# Substitutions in an antibody Fv against a DUF2635 domain-containing protein

The target is a DUF2635 domain-containing protein from Agarivorans sp. B2Z047.

Target sequence: MIKKLLIPKAGLVVRDLHGRRLPVKGAVKTFSAFWRRRVKDGDVIAQQPPKQPKAAKSKSGIKGDNT

Starting Fv, numbered sequentially along each chain: VH: QVQLVQSGAEVKKPGASVKVSCKASGYTFTIYTTSWVRQAPGQGLEWMGWIIALTGSTSYNQKLQGRVTMTTDTSTSTAYMELRSLRSDDTAVYYCARESLAIRNGFDYWGQGTLVTVSS VL: DIVMTQSPDSLAVSLGERATINCKSSQSLYYSLYGRNLLTWYQQKPGQPPKLLIYWASTRASGVPDRFSGSGSGTDFTLTISSLQAEDVAVYYCQSGDDDSYTFGQGTKLEIK

Predicted starting complex, target first:
């Protein structure tokens, strides 16, 4: 599924289907029909998701593999 | 490649204002939050506020009580922090920092800092 | 606002020994929207800006040596340096925040004994 960074327009409180507030700074979400509608209505700006930061490997957090 | 370069040191008198700049490069400035954090000599870090250039949304530390204004110029990828009605206890190094969107709660790149000295 | 309290305020540890720094928050840092404990550690060496060290309580940032580890959840968190090196002399800060504001701990100064 396509993911987008979804940012609410300034001064708007935008909520997901579960009533949770979309953060003012935005969140990466699956770009569903619900969210495409919010973009079409002008409540939300869709952007390309940022690159994930590269984390150092954690030896205790790696399942079953050598590091 | 990601870089935040701040304006130079300032010396101000009490009651004046200061405006510090932070020029960003190497990333899509408009969608990242830029925070400002200050550090008085020998003291800890104090978050001052953040701004998102794309929407103009801001949040400020209430302890600064309306003395701070954060702005951006998207054409130059530059964030600004203005602190008004300066007092001697505003003497500090002022940092800009980028919040990583993937981390949410992490400032992954910091400017070099700008010393602002407020003295009578 | 979330209050972040670090302990100790300072400590001295011999080279090669273990250093432990604690951070306690006034409310849970587990955020279901993100599925993470939003607790971040920074290292600040003299004359330098802070450097991101650990995020999500236990994930090392890129380039951070294996001797640094973070643990904890909810309100109680720990930064551990398993074998102290000379270059680890710094002040360490924990940080929390929601989307509206951020709070730093007061800092812990780490020195060589």
């Amino acid at each position: 599924m396509i993911k987008k960074l979804l940012i609410p327009k300034a001064g708007l409180v935008v909520r997901d289907l579960h009533g949770r507030r979309l953060p003012v700074k935005g969140a990466v979400k699956t770009f569903s029909a619900f969210w495409r509608r919010r973009v079409k209505d002008g409540d939300v700006i869709a952007q390309q998701p940022p690159k994930q930061p590269k984390a150092a490997k954690s030896k205790s957090g790696i399942k079953g593999d050598n590091t | 490649q990601v870089q935040l370069v701040q304006s130079g040191a300032e010396v101000k008198k009490p009651g004046a204002s200061v405006k510090v700049s932070c020029k960003a490069s190497g990333y899509t400035f408009t969608i990242y939050t830029t925070s400002w954090v200050r550090q008085a000599p020998g003291q800890g870090l104090e978050w001052m506020g953040w701004i998102i250039a794309l929407t103009g949304s801001t949040s400020y530390n209430q302890k600064l009580q309306g003395r701070v204004t954060m702005t951006t110029d998207t054409s130059t990828s530059t964030a600004y922090m203005e602190l008004r009605s300066l007092r001697s206890d505003d003497t500090a190094v002022y940092y800009c920092a980028r919040e990583s969107l993937a981390i949410r709660n992490g400032f992954d790149y910091w400017g070099q800092g700008t010393l602002v000295t407020v003295s009578s | 606002d979330i209050v972040m309290t670090q302990s100790p305020d300072s400590l001295a540890v011999s080279l090669g020994e273990r250093a432990t720094i604690n951070c306690k928050s006034s409310q849970s840092l587990y955020y279901s929207l993100y599925g993470r404990n939003l607790l971040t550690w920074y290292q600040q060496k003299p004359g330098q800006p802070p450097k991101l060290l650990i995020y999500w309580a236990s994930t090392r940032a890129s380039g951070v040596p294996d001797r640094f580890s973070g643990s904890g959840s909810g309100t109680d968190f720990t930064l551990t340096i398993s074998s102290l090196q000379a270059e680890d002399v710094a002040v360490y800060y924990c940080q929390s925040g929601d989307d509206d504001s951020y709070t730093f701990g007061q800092g812990t100064k780490l020195e060589i004994k």

Every structure and outcome here is computed rather than measured, with each effect judged by comparing predicted models of the interface.

## Design 1: heavy-chain S57R

Heavy-chain S57R, in CDR-H2, is predicted to be harmful. In the starting sequence, Ser57 only grazes target Ala10 and Val24. With arginine in its place, the complex cannot be modelled reliably, so there are no new contacts to inspect. One possible reason is that a long, positively charged side chain fits poorly beside these small nonpolar residues, on a target already rich in lysine and arginine. The starting sequence remains the parent sequence, the best so far and the basis for the next comparison.

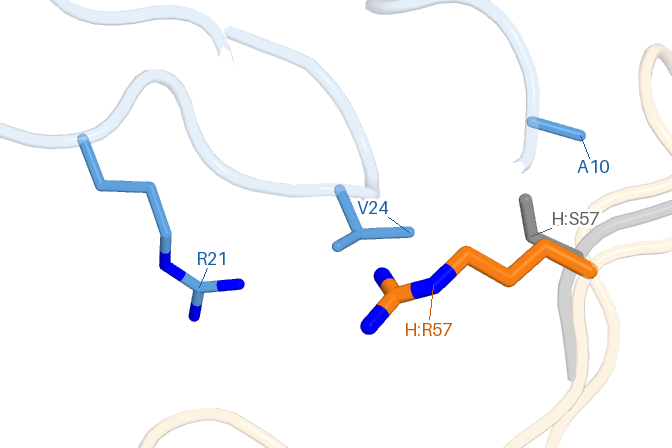
Heavy-chain S57R is laid onto the parent's pose near target Ala10, Arg21 and Val24, with the old side chain in gray, the new one in orange and target residues in blue. Throughout, dashed lines are the polar contacts of just the one model drawn; a bond that most other predictions lack is treated as absent in the text.

## Design 2: light-chain D99W

The design carrying light-chain D99W, in CDR-L3, is expected to be a weaker binder. Asp99 rests against target Pro23, whereas the tryptophan variant yields no dependable pose. Aromatic rings often pair well with proline, but here the indole may be too bulky, and it removes a negative charge from a basic neighborhood. Asp99 stays.

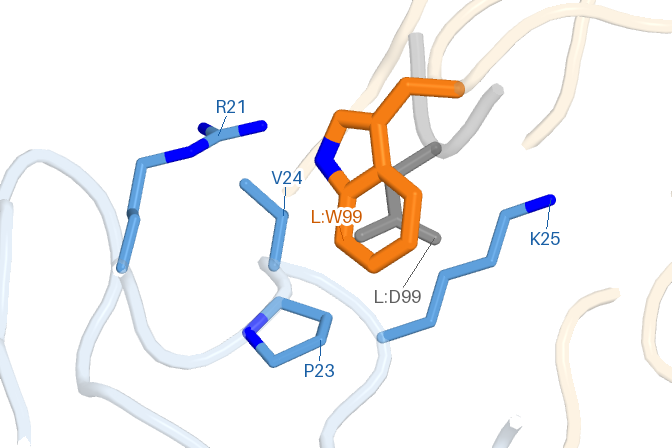
Light-chain D99W is shown with target Arg21, Pro23, Val24 and Lys25.

## Design 3: heavy-chain I31L

In CDR-H1, heavy-chain I31L is predicted to be helpful. Ile31 contacts target Leu5 and Gln47, while Leu31 keeps only Gln47. Other heavy-chain contacts rearrange: Ile52 gains target Val24, and Leu54 and Leu101 both reach target Ile7. In exchange, heavy-chain Glu99 loses its salt bridge to target Lys25, Leu101 leaves target Pro50, and Ala102 leaves target Pro53.

Leucine is the same size as isoleucine but branches one carbon farther from the backbone. That change of shape may let neighboring loops settle against the nonpolar strand surface around target Ile7. I31L enters the parent sequence.

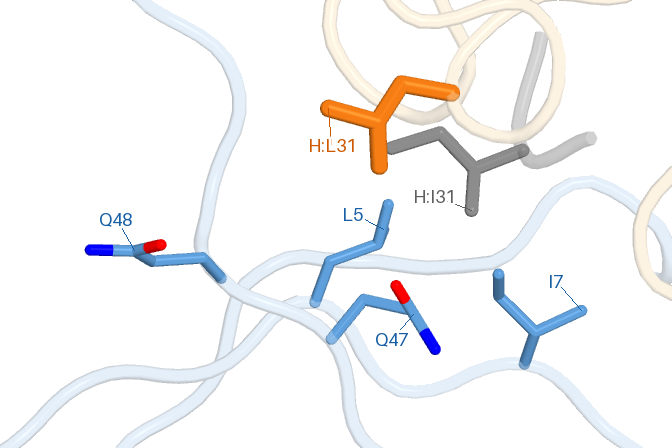
Heavy-chain I31L is shown with target Leu5, Ile7, Gln47 and Gln48.

## Design 4: light-chain R60K

Light-chain R60K, in CDR-L2, is predicted to be harmless, with no clear gain. Arg60 makes a backbone-to-backbone hydrogen bond with target Ala56, and Lys60 makes the same bond. An interaction between main-chain atoms can readily survive an exchange of similar side chains. The parent sequence keeps arginine.

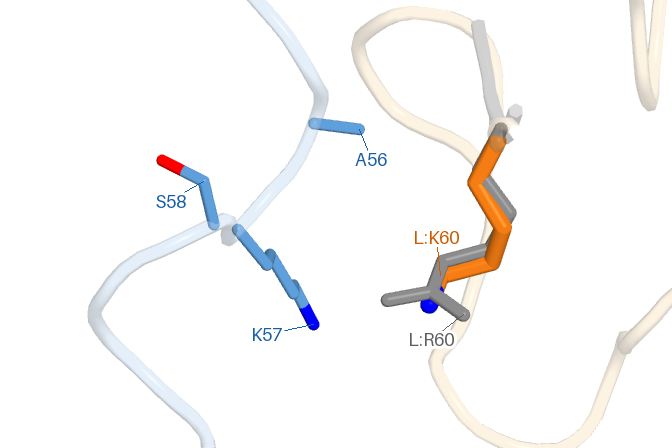
Light-chain R60K is shown with target Ala56, Lys57 and Ser58.

## Design 5: heavy-chain E99Q

Heavy-chain E99Q, in CDR-H3, is expected to give a much weaker binder. In the current parent, Glu99 makes only marginal contact with target Lys25, yet the glutamine variant has no reliable pose. Glutamine preserves the approximate shape of glutamate while removing its charge. This suggests that a negative charge near target Lys25 matters even when the model shows no close salt bridge, although the carboxylate could also support the antibody's own loop. Glu99 is retained.

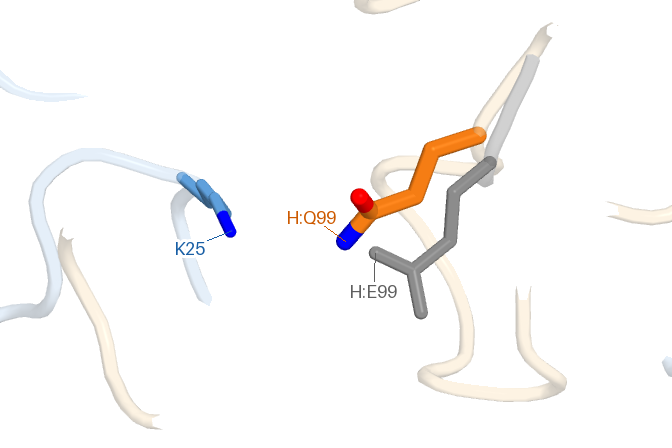
Heavy-chain E99Q is laid onto the parent's pose beside target Lys25.

## Design 6: light-chain R60W

Light-chain R60W is predicted to leave binding about unchanged. The backbone hydrogen bond from Arg60 to target Ala56 gives way to packing between Trp60 and target Ser58. Light-chain Thr59 also loses its contact with target Ala55, and light-chain Asp99 its hydrogen bond to the backbone of target Val24. Since arginine, lysine and tryptophan fare alike, this position appears to place few demands on its side chain. The parent sequence stands.

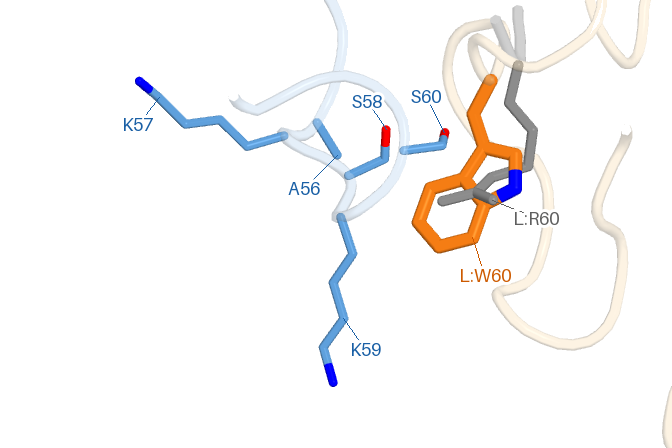
Light-chain R60W is shown beside the target segment from Ala56 to Ser60.

## Design 7: heavy-chain L54D

The CDR-H2 substitution heavy-chain L54D is predicted to be very harmful. Leu54 lies against target Ile7, Ile45 and Gln47, all in strands, and with aspartate no credible complex emerges. A carboxylate on this largely nonpolar surface would have to shed water without finding a charged partner, which probably explains the loss. A target that is basic overall need not welcome an acidic residue at every site. Leu54 stays.

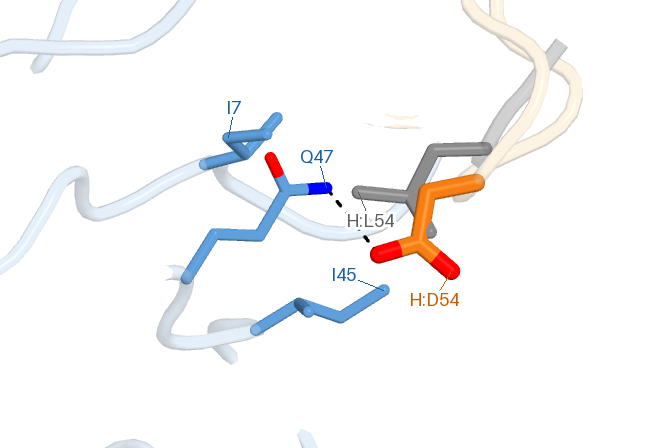
Heavy-chain L54D is shown with target Ile7, Ile45 and Gln47.

## Design 8: light-chain D99E

Light-chain D99E is predicted to be harmless but no improvement. In this parent, Asp99 touches target Pro23 and Val24 and hydrogen-bonds to the Val24 backbone. Glu99 keeps the Pro23 contact and the hydrogen bond, gives up the packing against Val24, and adds a bond to the backbone of target Lys25. Set beside D99W, this suggests that the site suits an acidic hydrogen-bonding group of either length better than a large ring. Aspartate remains in the parent sequence.

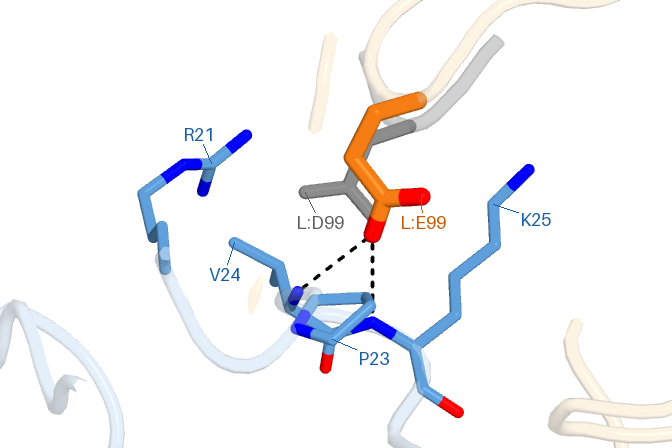
Light-chain D99E is shown with target Arg21, Pro23, Val24 and Lys25.

## Design 9: heavy-chain I103F and light-chain Y55W

Combining heavy-chain I103F, in CDR-H3, with light-chain Y55W, in the framework, is expected to produce a stronger binder. Ile103 contacts target Pro50 and Pro53, while Phe103 covers the whole stretch from Pro50 through Lys51 and Gln52 to Pro53. Tyr55 touches only target Pro53, while Trp55 extends to Lys54 and Ala55 as well.

Elsewhere, heavy-chain Leu31 and Ala102 gain contact with target Pro50, and heavy-chain Arg104 hydrogen-bonds to the backbone of target Gly26. Light-chain Thr59 loses target Ala55, and light-chain Asp99 loses its bond to the target Val24 backbone.

Broad aromatic faces pack well against proline rings and the hydrocarbon part of lysine, so both substitutions plausibly suit this loop. Their individual contributions cannot be separated here, and both are carried forward.

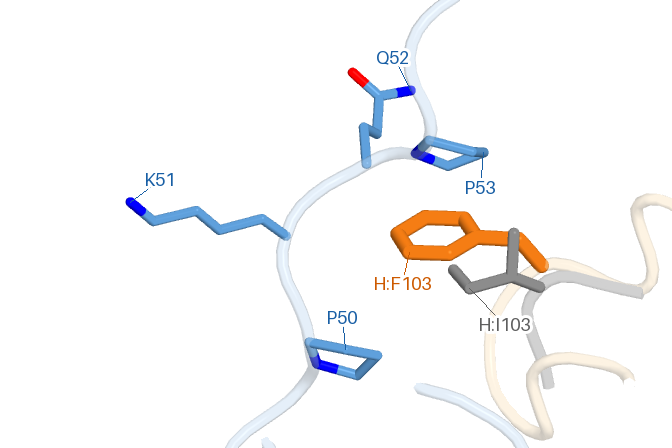
Heavy-chain I103F is shown with target Pro50, Lys51, Gln52 and Pro53.

## Design 10: heavy-chain S100L

Heavy-chain S100L, also in CDR-H3, is predicted to be helpful. Ser100 scarcely reaches target Pro50, whereas Leu100 packs against both Pro50 and Pro53. Heavy-chain Ala102 trades its contact with target Pro50 for one with target Ala27 and a backbone-to-backbone hydrogen bond with target Lys25. Heavy-chain Leu31 also loses target Pro50, and heavy-chain Phe103 loses target Lys51. The branched side chain seems to fill space beside the prolines that serine leaves open. Leu100 joins the parent sequence.

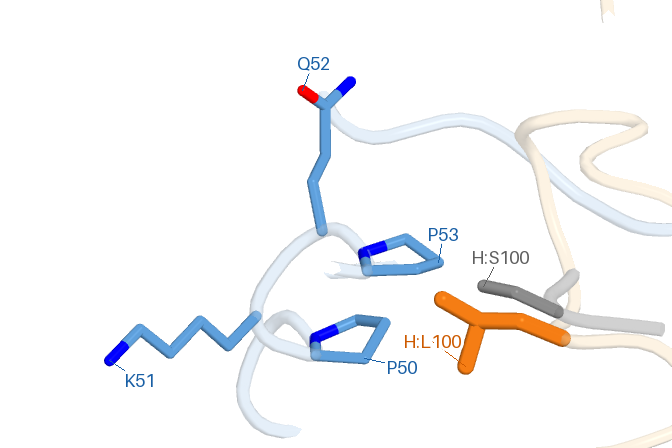
Heavy-chain S100L is shown with target Pro50, Lys51, Gln52 and Pro53.

## Design 11: heavy-chain L101H

With heavy-chain L101H, the next position along CDR-H3, the antibody is expected to be a far weaker binder. Leu101 spans target Leu5, Ile7 and Lys25. His101 retains only Lys25, and the pose shifts. Heavy-chain Thr33 loses target Lys25, while heavy-chain Ala102 loses both its backbone bond to that lysine and its contact with target Ala27. A flat, polar imidazole is probably a poor replacement for leucine against the aliphatic strand residues, and the spread of the losses suggests that Leu101 helps position the whole loop. Leucine stays.

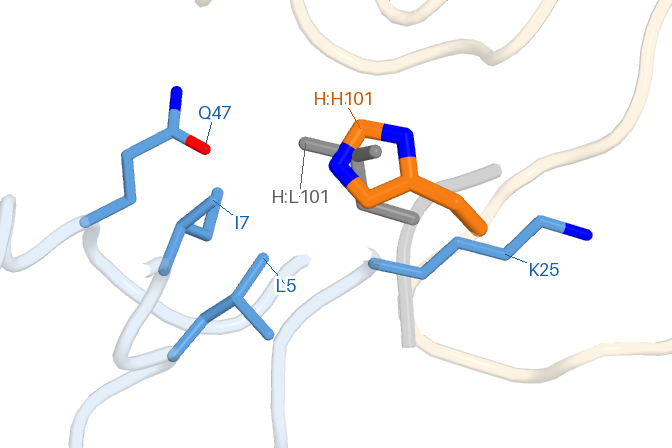
Heavy-chain L101H is shown with target Leu5, Ile7, Lys25 and Gln47.

## Design 12: heavy-chain L100M

Heavy-chain L100M is predicted to be strongly harmful. Leu100 sits against target Pro50 and Pro53, but the methionine variant cannot be placed on the target with any certainty. Both side chains are nonpolar, and even serine supports a pose here, so the contacts do not explain so large a loss. Methionine's longer, unbranched shape may disturb the loop. The parent sequence keeps Leu100.

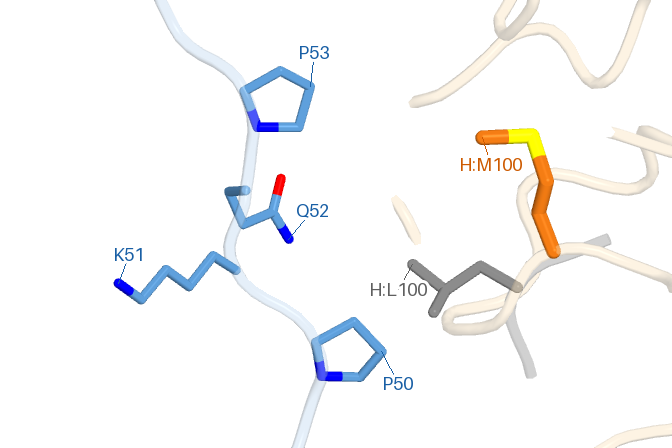
Heavy-chain L100M is shown with target Pro50, Lys51, Gln52 and Pro53.

## Design 13: heavy-chain R104F

A stronger binder is expected from heavy-chain R104F, in CDR-H3. In the parent, Arg104 holds its positive charge close to that of target Lys25. Phe104 packs against the lysine instead. Light-chain Asp98 gains a backbone-mediated hydrogen bond with target Lys25, light-chain Asp99 bonds to that lysine's backbone, and heavy-chain Phe103 gains packing against target Pro53. The likely benefit is that a repulsion disappears and a ring takes its place along the lysine's hydrocarbon chain. R104F becomes part of the parent sequence.

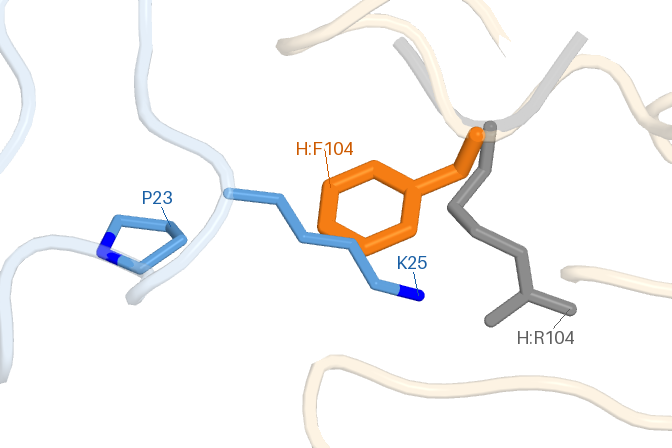
Heavy-chain R104F is shown with target Pro23 and Lys25.

## Design 14: heavy-chain F103H

Heavy-chain F103H is predicted to be harmful. Phe103 contacts target Pro50, Gln52 and Pro53, whereas His103 touches only Gln52, to which it also hydrogen-bonds. Heavy-chain Leu31 gains target Gln47, heavy-chain Leu54 replaces Ile52 against target Ile7, and light-chain Ser62 forms a backbone-to-backbone bond with target Lys54. The added hydrogen bonds apparently do not make up for uncovering the prolines, perhaps because exposed polar groups already bond well to water. Phe103 is kept.

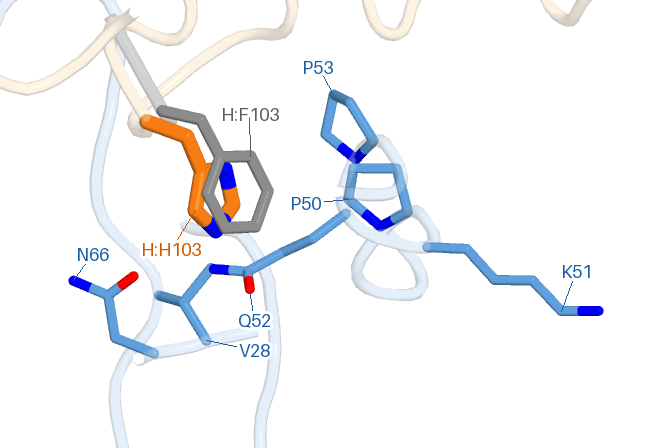
Heavy-chain F103H is shown with target residues including Pro50, Gln52 and Pro53.

## Design 15: light-chain W55L

The light-chain W55L design is expected to be a weaker binder. Trp55 lies along target Pro53, Lys54 and Ala55, while Leu55 makes no consistent contact with the target. Heavy-chain Leu100 and Phe103 lose target Pro53 as well. Light-chain Thr59 picks up target Ala55, and heavy-chain Leu54 takes over from Ile52 at target Ile7. The large ring thus seems to help hold the proline-rich loop against CDR-H3, a job for which leucine may lack the reach. Trp55 remains.

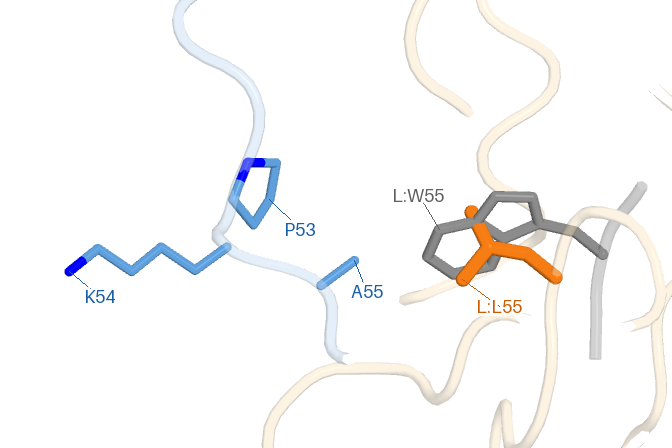
Light-chain W55L is shown with target Pro53, Lys54 and Ala55.

## Design 16: heavy-chain L101S and light-chain L33I

Heavy-chain L101S together with light-chain L33I, in CDR-L1, is predicted to be very harmful. Where Leu101 contacts target Leu5, Ile7 and Lys25, Ser101 merely brushes Lys25. Light-chain Leu33 rests on target Arg20, and Ile33 on target Pro23 instead. Heavy-chain Ile52 and Thr55 both lose target Ile7, and heavy-chain Ala102 loses its backbone bond to target Lys25. Given the L101H result, the small polar serine is the likelier cause, but the effect of L33I is not isolated. Neither substitution is carried forward.

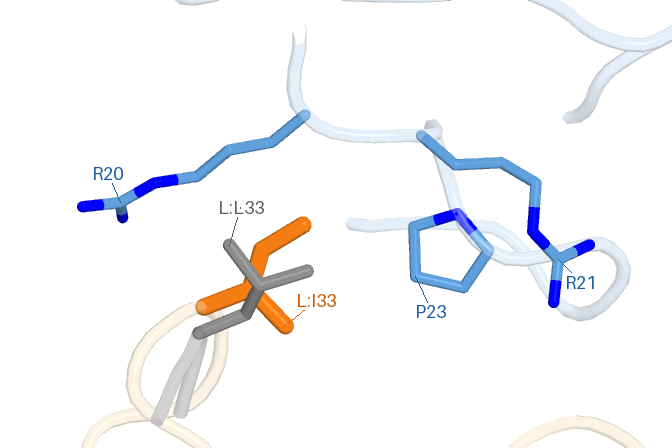
Light-chain L33I is shown with target Arg20, Arg21 and Pro23.

## Design 17: heavy-chain L101A

Heavy-chain L101A is expected to make a much weaker binder. The leucine's contacts with target Leu5, Ile7 and Lys25 disappear, and in a shifted pose Ala101 touches target Pro50. Heavy-chain Phe104 now meets target Gln52 and Pro53, and heavy-chain Leu31 meets target Gln47. Meanwhile, heavy-chain Ile52 loses target Ile7, Leu100 loses target Pro50, and Ala102 loses its backbone bond to target Lys25. Alanine is nonpolar but small, and histidine is large but polar, so the position appears to need bulk and hydrophobicity together. Leu101 stays.

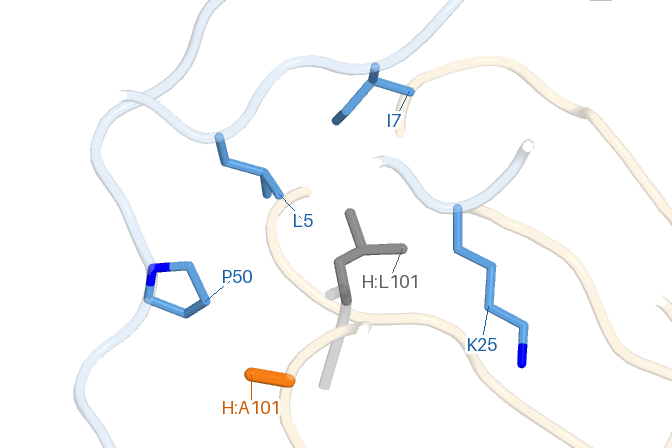
Heavy-chain L101A is shown with target Leu5, Ile7, Lys25 and Pro50.

## Design 18: heavy-chain W50Y

In CDR-H2, heavy-chain W50Y is predicted to be harmless, though it brings no advantage. Trp50 contacts target Val24 and Lys25, and Tyr50 keeps only the lysine. An aromatic face beside target Lys25 may be what counts here, with the Val24 contact dispensable. The parent sequence retains tryptophan.

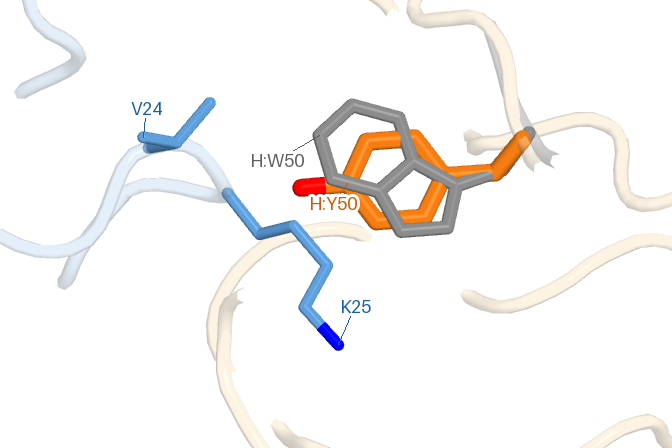
Heavy-chain W50Y is shown with target Val24 and Lys25.

## The final sequence

The best overall is design 13, which carries heavy-chain I31L, S100L, I103F and R104F with light-chain Y55W. Its interface is modelled with confidence, and it is expected to be a much stronger binder than the starting Fv.

Final sequence: VH: QVQLVQSGAEVKKPGASVKVSCKASGYTFTLYTTSWVRQAPGQGLEWMGWIIALTGSTSYNQKLQGRVTMTTDTSTSTAYMELRSLRSDDTAVYYCARELLAFFNGFDYWGQGTLVTVSS VL: DIVMTQSPDSLAVSLGERATINCKSSQSLYYSLYGRNLLTWYQQKPGQPPKLLIWWASTRASGVPDRFSGSGSGTDFTLTISSLQAEDVAVYYCQSGDDDSYTFGQGTKLEIK

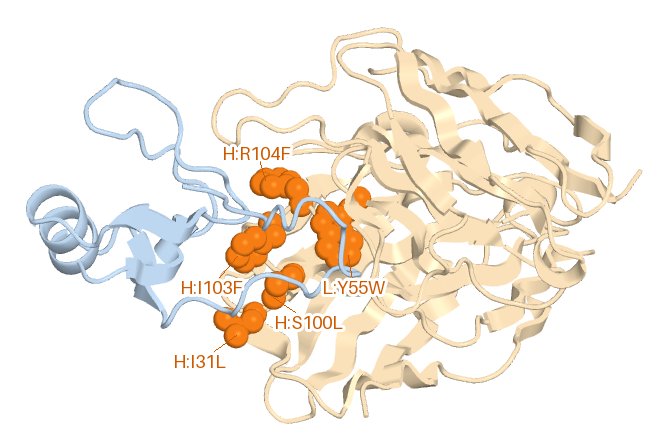
The whole final complex is shown with the target in pale blue, the antibody in pale orange and the side chains that differ from the start as orange spheres.

## What this target wants from a binder

The predictions favor a binder that surrounds target Lys25 with negative charge, aromatic rings and hydrogen-bonding partners. In the final model, heavy-chain Glu99 again forms a salt bridge with it, heavy-chain Trp50 and Phe104 pack against it, and heavy-chain Ala102 and light-chain Asp98, Asp99 and Tyr102 supply hydrogen bonds. Tyrosine also serves at heavy-chain 50, as does glutamate at light-chain 99. Neutralizing heavy-chain Glu99, keeping a positive charge at heavy-chain 104, and placing tryptophan at light-chain 99 or arginine at heavy-chain 57 are all disfavored.

On the strand surface formed by target Leu5, Ile7, Ile45 and Gln47, the models favor substantial aliphatic side chains. Heavy-chain Leu101 is central and should not be made small or polar, and heavy-chain Leu54 should not become acidic. Leucine is preferred to isoleucine at heavy-chain 31, probably through an indirect effect.

Along the target loop from Pro50 to Ala55, the predictions favor broad nonpolar cover from heavy-chain Leu100 and Phe103 and light-chain Trp55. Methionine, histidine and leucine, respectively, are to be avoided at those positions. Just beyond this stretch, light-chain 60 is predicted to accept very different side chains with little effect.